# Refining a minibinder against a bacterial GYD domain protein

The target is a bacterial protein containing a GYD domain. Its binding site combines a strand edge, neighboring helices and short stretches of loop.

Target sequence: MIFHITSQHDYESCEGTQEQRGEDVRPRSERQQWVEGNDKVKVIGAYGYQTQHRYYAIVEADDYADVQALFSAAGHIRAGEVEVVPVNDAIAKRKEFGEWGKYPV

Starting 83-residue binder: DERARRRRERRRLRALRRLVERVQEKIKENFPGAEIEVDVTPLAPLGDNQARYRVRFRFTDPDDPNGPGARRVQTFIFVIDDD

Predicted complex (target, then binder):
């Protein structure tokens, strides 16, 4: 099952902001390790801008609870609001049905 | 058929309850002592063979470094297929 993730960090709760103020936070490399996924969640894509405090991911997993666990361990839940939505891979579907590239230019 | 519709609804609600419980377990594992408020909103189906629910898990983490009373929100769209 594929999921689209939207993560919106609160400016005050974002570890990047806390680090700029000299607060004790996890090392940056540890905060970013979630993009590698784990044995239950494959991260297909991960995108965002620190200055926007907003992150997007596409992940594959069998269970909603495993997706929750990944973003909890990443600190995204503590940093603000996270939304998890099951989605289809439209590119893969179009290729699977032999429709990719069939329309003339 | 009204009986078939009621059976599907009961199956869907059981599946929804199991999903909610599994996610709550993970929240409690990652935020020990959290009190979790669950808000369920049925959504319009995308077809006759599924149900969709927006489920918001709202909780306060007593060990939150940003202070007591900070509220956390996770939102899921749960899709339940009739298998």

The binder's third strand paired with target Val82 and Val84, while its first helix lay against target Tyr64, Ala65 and Gln68. All structures and binding effects here were computed and have not been tested experimentally.

Each mutant was built on the best design so far, called the template. Residues belong to the binder unless marked as the target's.

## Glutamine 74 to valine, threonine 75 to histidine

On the third strand, Gln74 hydrogen-bonded to target Gln68, and Thr75 paired with target Val82 and Val84. Together, the changes appeared to disfavor binding strongly. No reliable complex emerged, perhaps because valine cannot make that side-chain bond or histidine crowded the pairing.

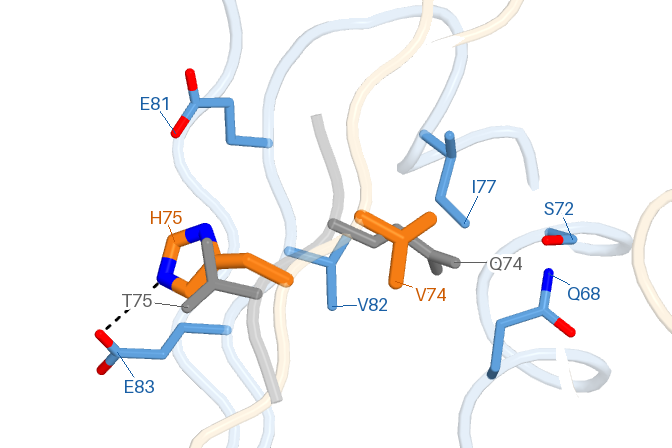
Glutamine 74 to valine and threonine 75 to histidine near target Gln68 and Glu83, with old side chains gray, new ones orange and target residues blue. Each close-up shows one of several predicted models, with close polar atoms joined by dashes; the description keeps to bonds found in a majority of the models.

## Phenylalanine 31 to aspartate, aspartate 61 to asparagine, valine 73 to isoleucine, phenylalanine 78 to glutamine

From the loops, Phe31 contacted target Ser72, Ile77 and Arg78, and Asp61 formed a salt bridge with that arginine. On the strand, Val73 touched target Glu81 and Phe78 target Tyr64. The mutant was predicted to bind far worse. Its placement was uncertain, plausibly because two rings and a charge pair disappeared together.

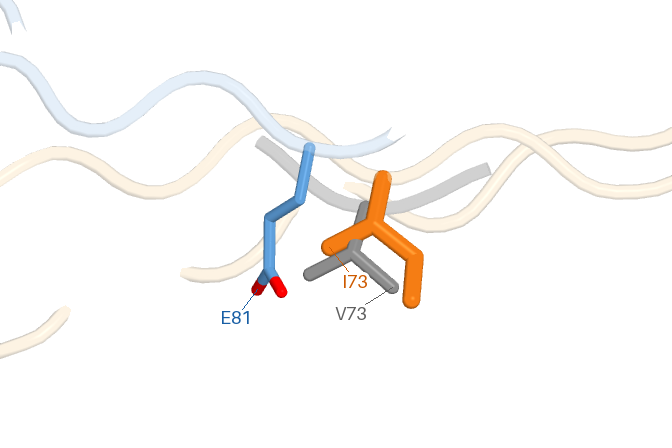
Valine 73 to isoleucine beside target Glu81.

## Leucine 19 to isoleucine, phenylalanine 31 to valine

Helical Leu19 rested on target Tyr64, and Phe31 on target Ile77 and its neighbors. Against the template, this mutant roughly tied on predicted affinity and was not kept. Ile19 retained its contact, while Val31 had no lasting partner. The binder shifted, and new salt bridges to target Asp66 and Glu83 may have compensated.

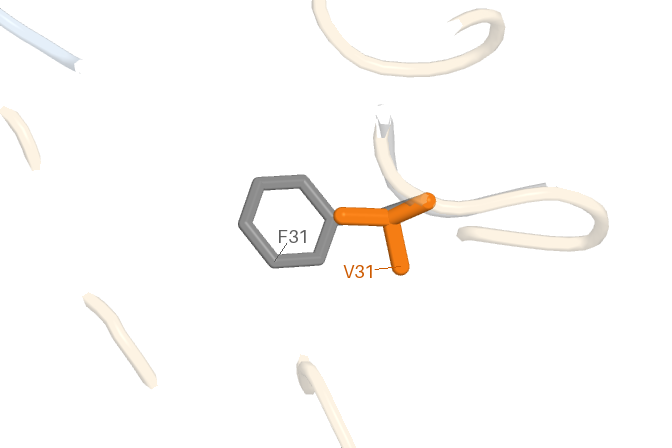
Phenylalanine 31 to valine, with the old binder overlaid on the new pose.

## Lysine 26 to leucine, glycine 47 to glutamate, asparagine 66 to lysine, phenylalanine 78 to tyrosine

Helical Lys26 touched target Ala65, and Phe78 target Tyr64. In the loops, Gly47 had no regular partner, while Asn66 hydrogen-bonded to target Ser13 and Gln18. The mutant showed better predicted binding and became the template. Leu26 covered target Ala65 and Gln68, Tyr78 stayed on target Tyr64, Lys66 grazed target Glu12, and Glu47 remained unengaged. Leucine's nonpolar packing may have helped, though no change was isolated.

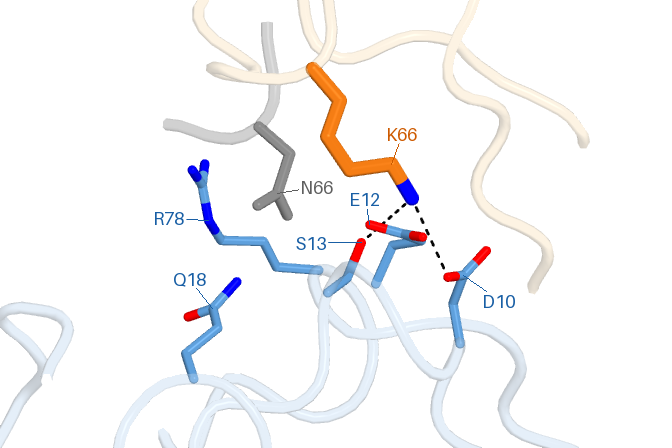
Asparagine 66 to lysine near target Glu12, Ser13 and Gln18.

## Valine 23 to alanine, valine 73 to lysine, phenylalanine 76 to methionine

Helical Val23 now lacked a consistent contact. On the strand, Val73 touched target Glu81, and Phe76 target Tyr64, Gln68 and Val84. Adding these changes was expected to tighten binding, and all were carried forward. Ala23's backbone hydrogen-bonded to target Gln68, Lys73 formed a salt bridge with target Glu81, and Met76 contacted target Tyr64 and Val84. Slimmer side chains at 23 and 76 may have let the helices settle together.

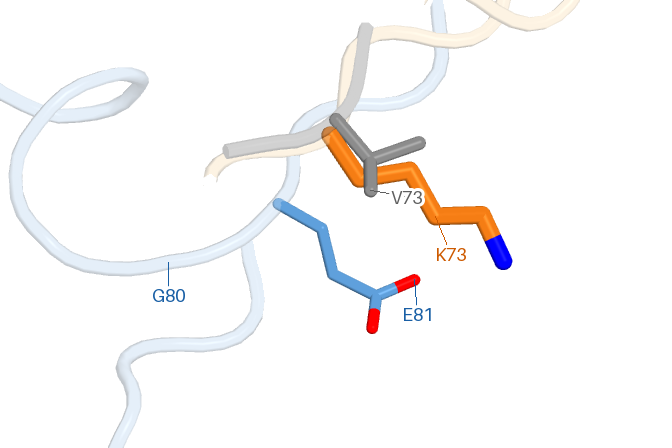
Valine 73 to lysine beside target Gly80 and Glu81.

## Leucine 19 to tyrosine, phenylalanine 31 to tyrosine, methionine 76 to histidine

Leu19 brushed target Tyr64, Phe31 lay on target Ile77 and Arg78, and Met76 on target Tyr64 and Val84. The computed effect was strongly unfavorable. No dependable pose was found, possibly because polar groups entered largely nonpolar surroundings.

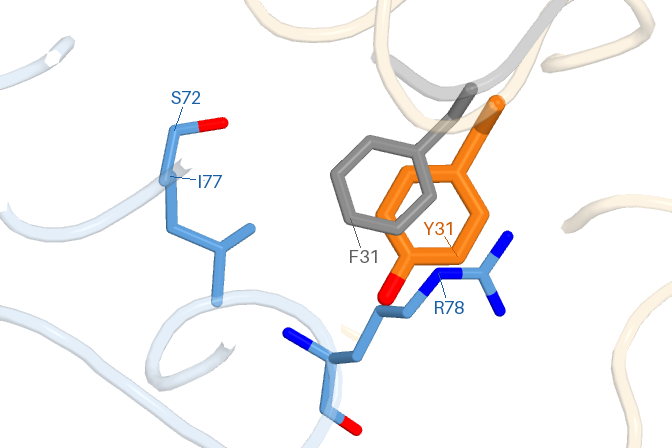
Phenylalanine 31 to tyrosine near target Ser72, Ile77 and Arg78.

## Alanine 23 to leucine, phenylalanine 59 to glutamine, lysine 73 to arginine, tyrosine 78 to arginine

Ala23 bonded to target Gln68, and Phe59, on the second strand, touched target Ile77. Lys73 paired with target Glu81, and Tyr78 with target Tyr64. Collectively, the changes appeared to disfavor binding severely. The model offered no trustworthy arrangement, so crowding at 23 and lost aromatic packing remained only possible causes.

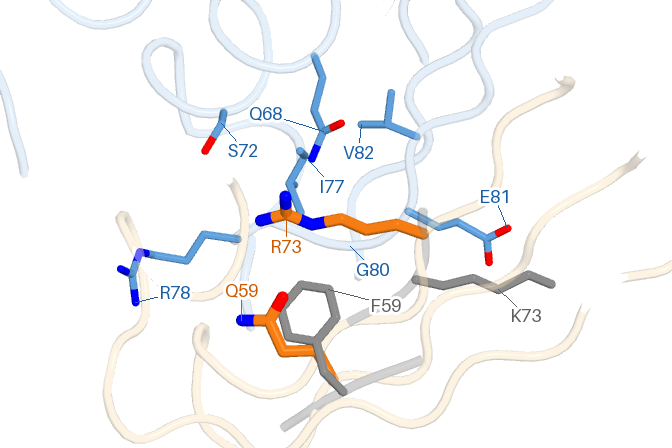
Lysine 73 to arginine and phenylalanine 59 to glutamine, overlaid on the template's pose near target Ile77 and Glu81.

## Alanine 23 to glutamate, leucine 26 to alanine

Both helical residues met target Gln68, and Leu26 also covered target Ala65. These changes made the binder a worse predicted partner. Glu23 leaned on target Gln68 without the backbone bond, Ala26 scarcely reached it, and Lys73 lost its strand pairing. The helix apparently fitted better with a small residue at 23 and a larger one at 26.

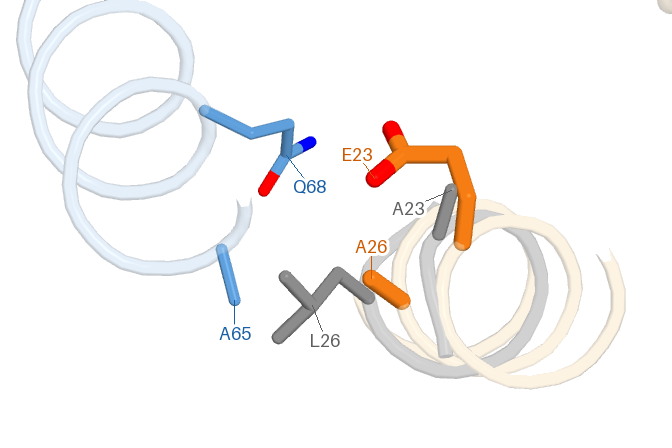
Alanine 23 to glutamate and leucine 26 to alanine beside target Ala65 and Gln68.

## Alanine 23 to valine, phenylalanine 31 to isoleucine, methionine 76 to phenylalanine, valine 79 to proline

Ala23 bonded to target Gln68, Phe31 covered target Ile77 and Arg78, and Met76 target Tyr64 and Val84. Val79's backbone hydrogen-bonded to target Tyr64. The mutant lost to the template on predicted affinity. Ile31 kept its partners, but Val23 and Pro79 lost their bonds, and the binder moved until Phe76 paired with target Val82 and Val84. Proline, which lacks a backbone NH, may have encouraged this slip.

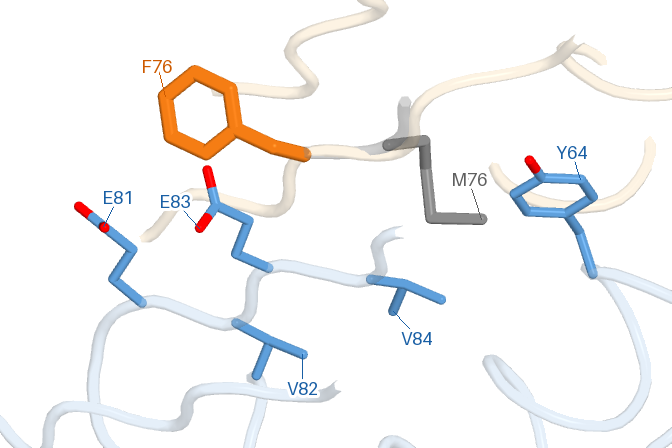
Methionine 76 to phenylalanine near target Tyr64, Val82 and Val84.

## Phenylalanine 59 to tyrosine, lysine 73 to arginine

Phe59 touched target Ile77, while Lys73 bridged to target Glu81 and made backbone bonds with target Gly80 and Val82. The mutant showed poorer modeled binding. Tyr59 and Arg73 preserved the side-chain contacts, but those backbone bonds vanished, suggesting that keeping the charge could not replace strand pairing.

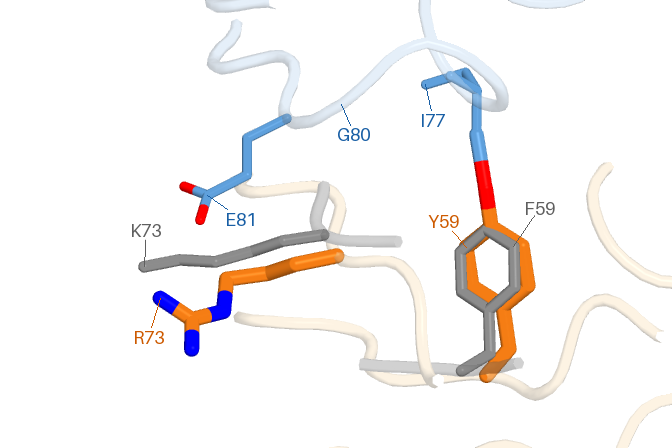
Phenylalanine 59 to tyrosine and lysine 73 to arginine near target Ile77 and Glu81.

## Leucine 26 to lysine, phenylalanine 59 to leucine, aspartate 61 to glycine, lysine 66 to arginine

Leu26 covered target Ala65 and Gln68, and Phe59 target Ile77. Asp61 bridged to target Arg78, while Lys66 grazed target Gln18. These changes were expected to weaken binding greatly. Leu59 held its contact, Lys26 moved to target Ala69, Arg66 met target Ser13, and Gly61 made no lasting contact. Losing both the salt bridge and the leucine packing probably contributed.

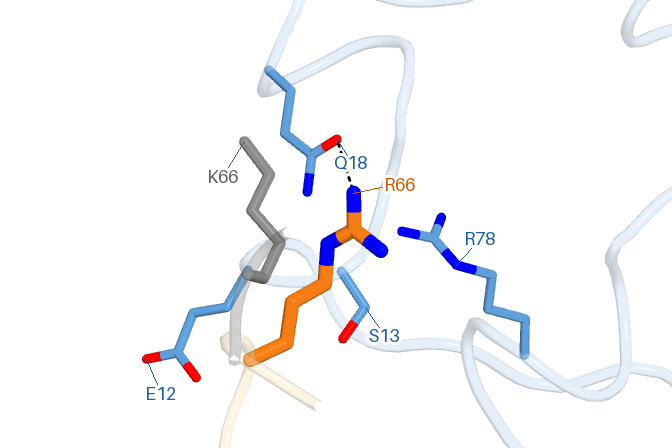
Lysine 66 to arginine near target Ser13 and Gln18, with the old binder overlaid on the new pose.

## Phenylalanine 31 to serine, lysine 66 to glutamate

Phe31 sat on target Ile77 and Arg78, and Lys66 brushed target Gln18. The predicted effect was unfavorable. Glu66 hydrogen-bonded to target Gln18, but Ser31 disengaged and Asp61's salt bridge broke. One new bond apparently could not offset these losses.

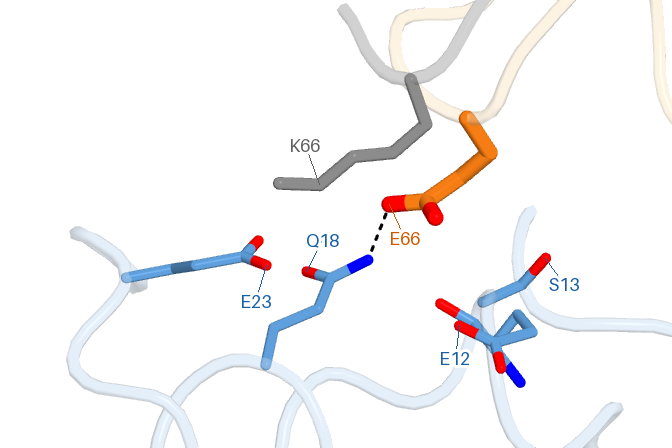
Lysine 66 to glutamate near target Glu12, Ser13 and Gln18.

## Phenylalanine 31 to aspartate, lysine 73 to histidine, isoleucine 77 to arginine

Phe31 contacted target Ile77 and Arg78, and Lys73 target Gly80 through Val82. The binder's strand residue Ile77 lay on target Val85 and Pro86. As a set, the changes appeared to disfavor binding. Asp31 and Arg77 gained salt bridges to target Arg78 and Glu83, respectively, but contacts with target Ile77 and Pro86 were lost, and His73 made fewer bonds. Exposed charge pairs may repay little of the packing they replace.

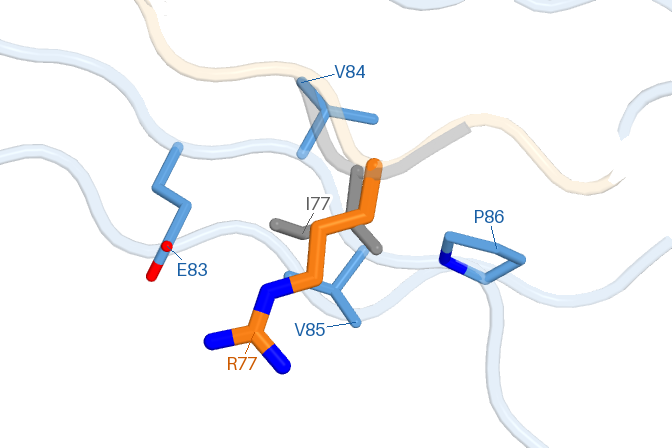
Isoleucine 77 to arginine beside target Glu83, Val85 and Pro86.

## Arginine 71 to glutamine, isoleucine 77 to valine

On the strand, Arg71 skimmed target Gly80, and Ile77 covered target Val85 and Pro86. The mutant was predicted to bind about as well as the template, which stayed. Gln71 disengaged, while Val77 preserved isoleucine's contacts, suggesting that the smaller branched side chain sufficed.

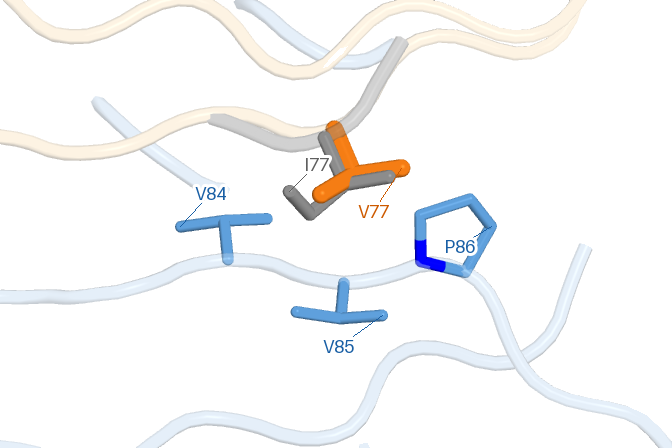
Isoleucine 77 to valine beside target Val84, Val85 and Pro86.

## Lysine 66 to leucine, arginine 72 to valine, methionine 76 to valine

Lys66 grazed target Gln18, strand residue Arg72 bonded to target Arg78's backbone, and Met76 contacted target Tyr64 and Val84. The mutant lost heavily on predicted affinity. Leu66 and Val72 found no stable partners, and Val76 took up backbone pairing with target Val82 and Val84. The strand had apparently slipped again, at the expense of packing on target Tyr64.

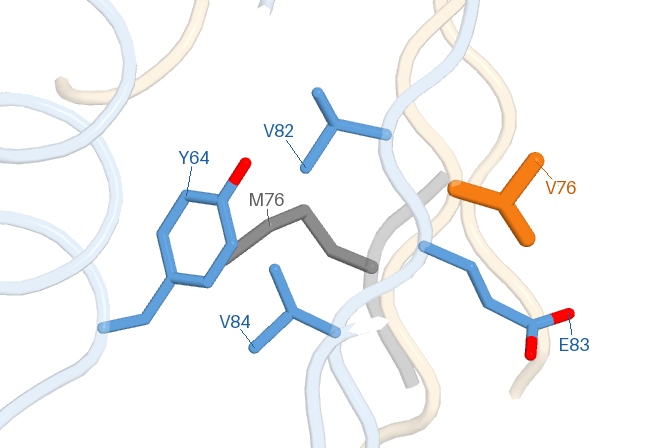
Methionine 76 to valine near target Tyr64, Val82 and Val84.

## Phenylalanine 31 to glutamate, aspartate 61 to lysine, tyrosine 78 to valine

Phe31 and Asp61 both engaged target Arg78, and Tyr78 touched target Tyr64. The mutant showed far poorer computed binding. Val78 kept its contact and Glu31 bridged to target Arg78, but Lys61 brought a positive charge near that arginine. Repulsion probably compounded the loss of two rings.

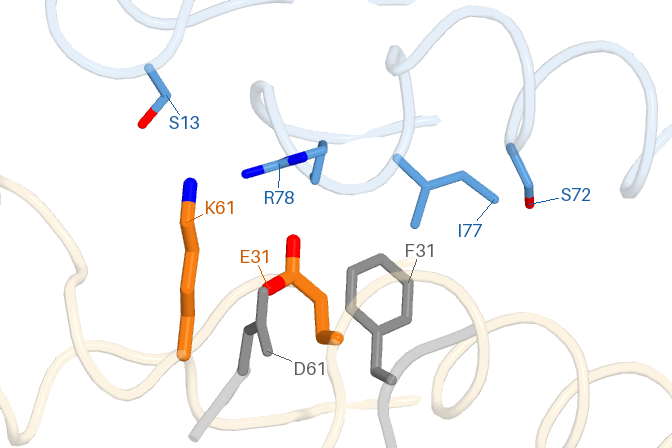
Phenylalanine 31 to glutamate and aspartate 61 to lysine near target Ile77 and Arg78.

## Arginine 72 to asparagine, isoleucine 77 to valine

Arg72 lay against target Arg78, and Ile77 against target Val85 and Pro86. The pair was expected to tighten binding, and this mutant became the template. Val77 kept its contacts, while Asn72 only brushed target Glu81. Lys73 exchanged its salt bridge for hydrogen bonds to the target backbone around Arg78, and Lys66 reached target Asp10. Removing Arg72 may have made room for Lys73, although that change was never tested alone.

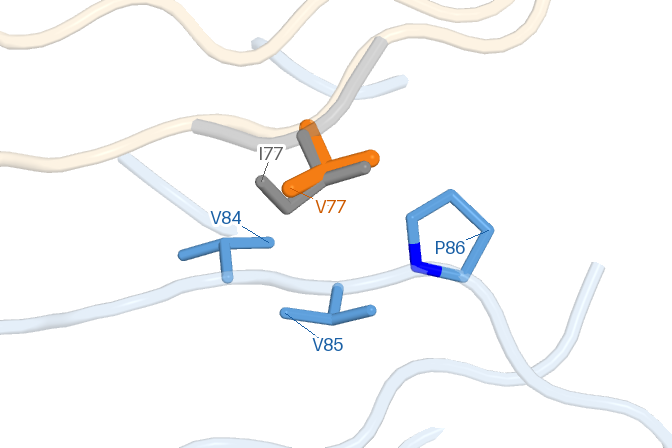
Isoleucine 77 to valine against target Val84, Val85 and Pro86.

## What this target wants from a binder

That last mutant was the best overall, with a confidently modeled interface and far better predicted binding than the starting design.

Final sequence: DERARRRRERRRLRALRRLVERAQELIKENFPGAEIEVDVTPLAPLEDNQARYRVRFRFTDPDDPKGPGARNKQTMVYVIDDD

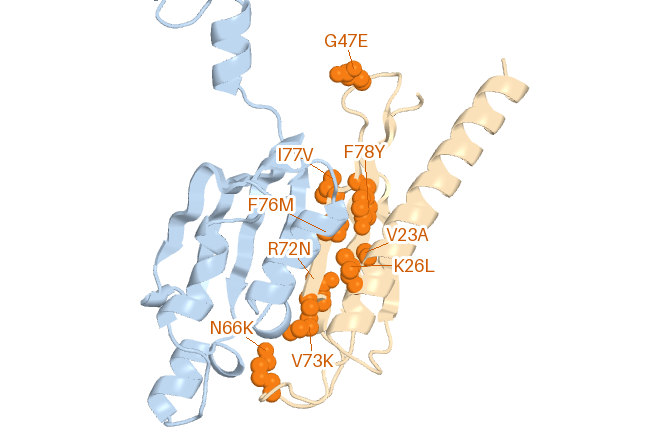
The final complex, with the target pale blue, the binder pale orange and side chains differing from the start as orange spheres.

The predictions favor a strand paired with target Val82 and Val84 through positions 73, 75 and 77, with Gln74 bonding to target Gln68. They favor methionine at 76 and an aromatic ring at 78 against target Tyr64, and a branched nonpolar residue at 77 over target Val85 and Pro86. On the helix, small Ala23 and nonpolar Leu26 suited target Gln68 and Ala65.

Around target Arg78, the predictions favor Phe31 for packing, aspartates at 61 and 63 for charge pairing, and Lys73 for backbone contacts, with asparagine beside it at 72. Mutants with polar residues at 31, no acid at 61, proline at 79 or a slipped strand were all predicted to bind worse. Because changes always came in groups, these preferences remain inferences.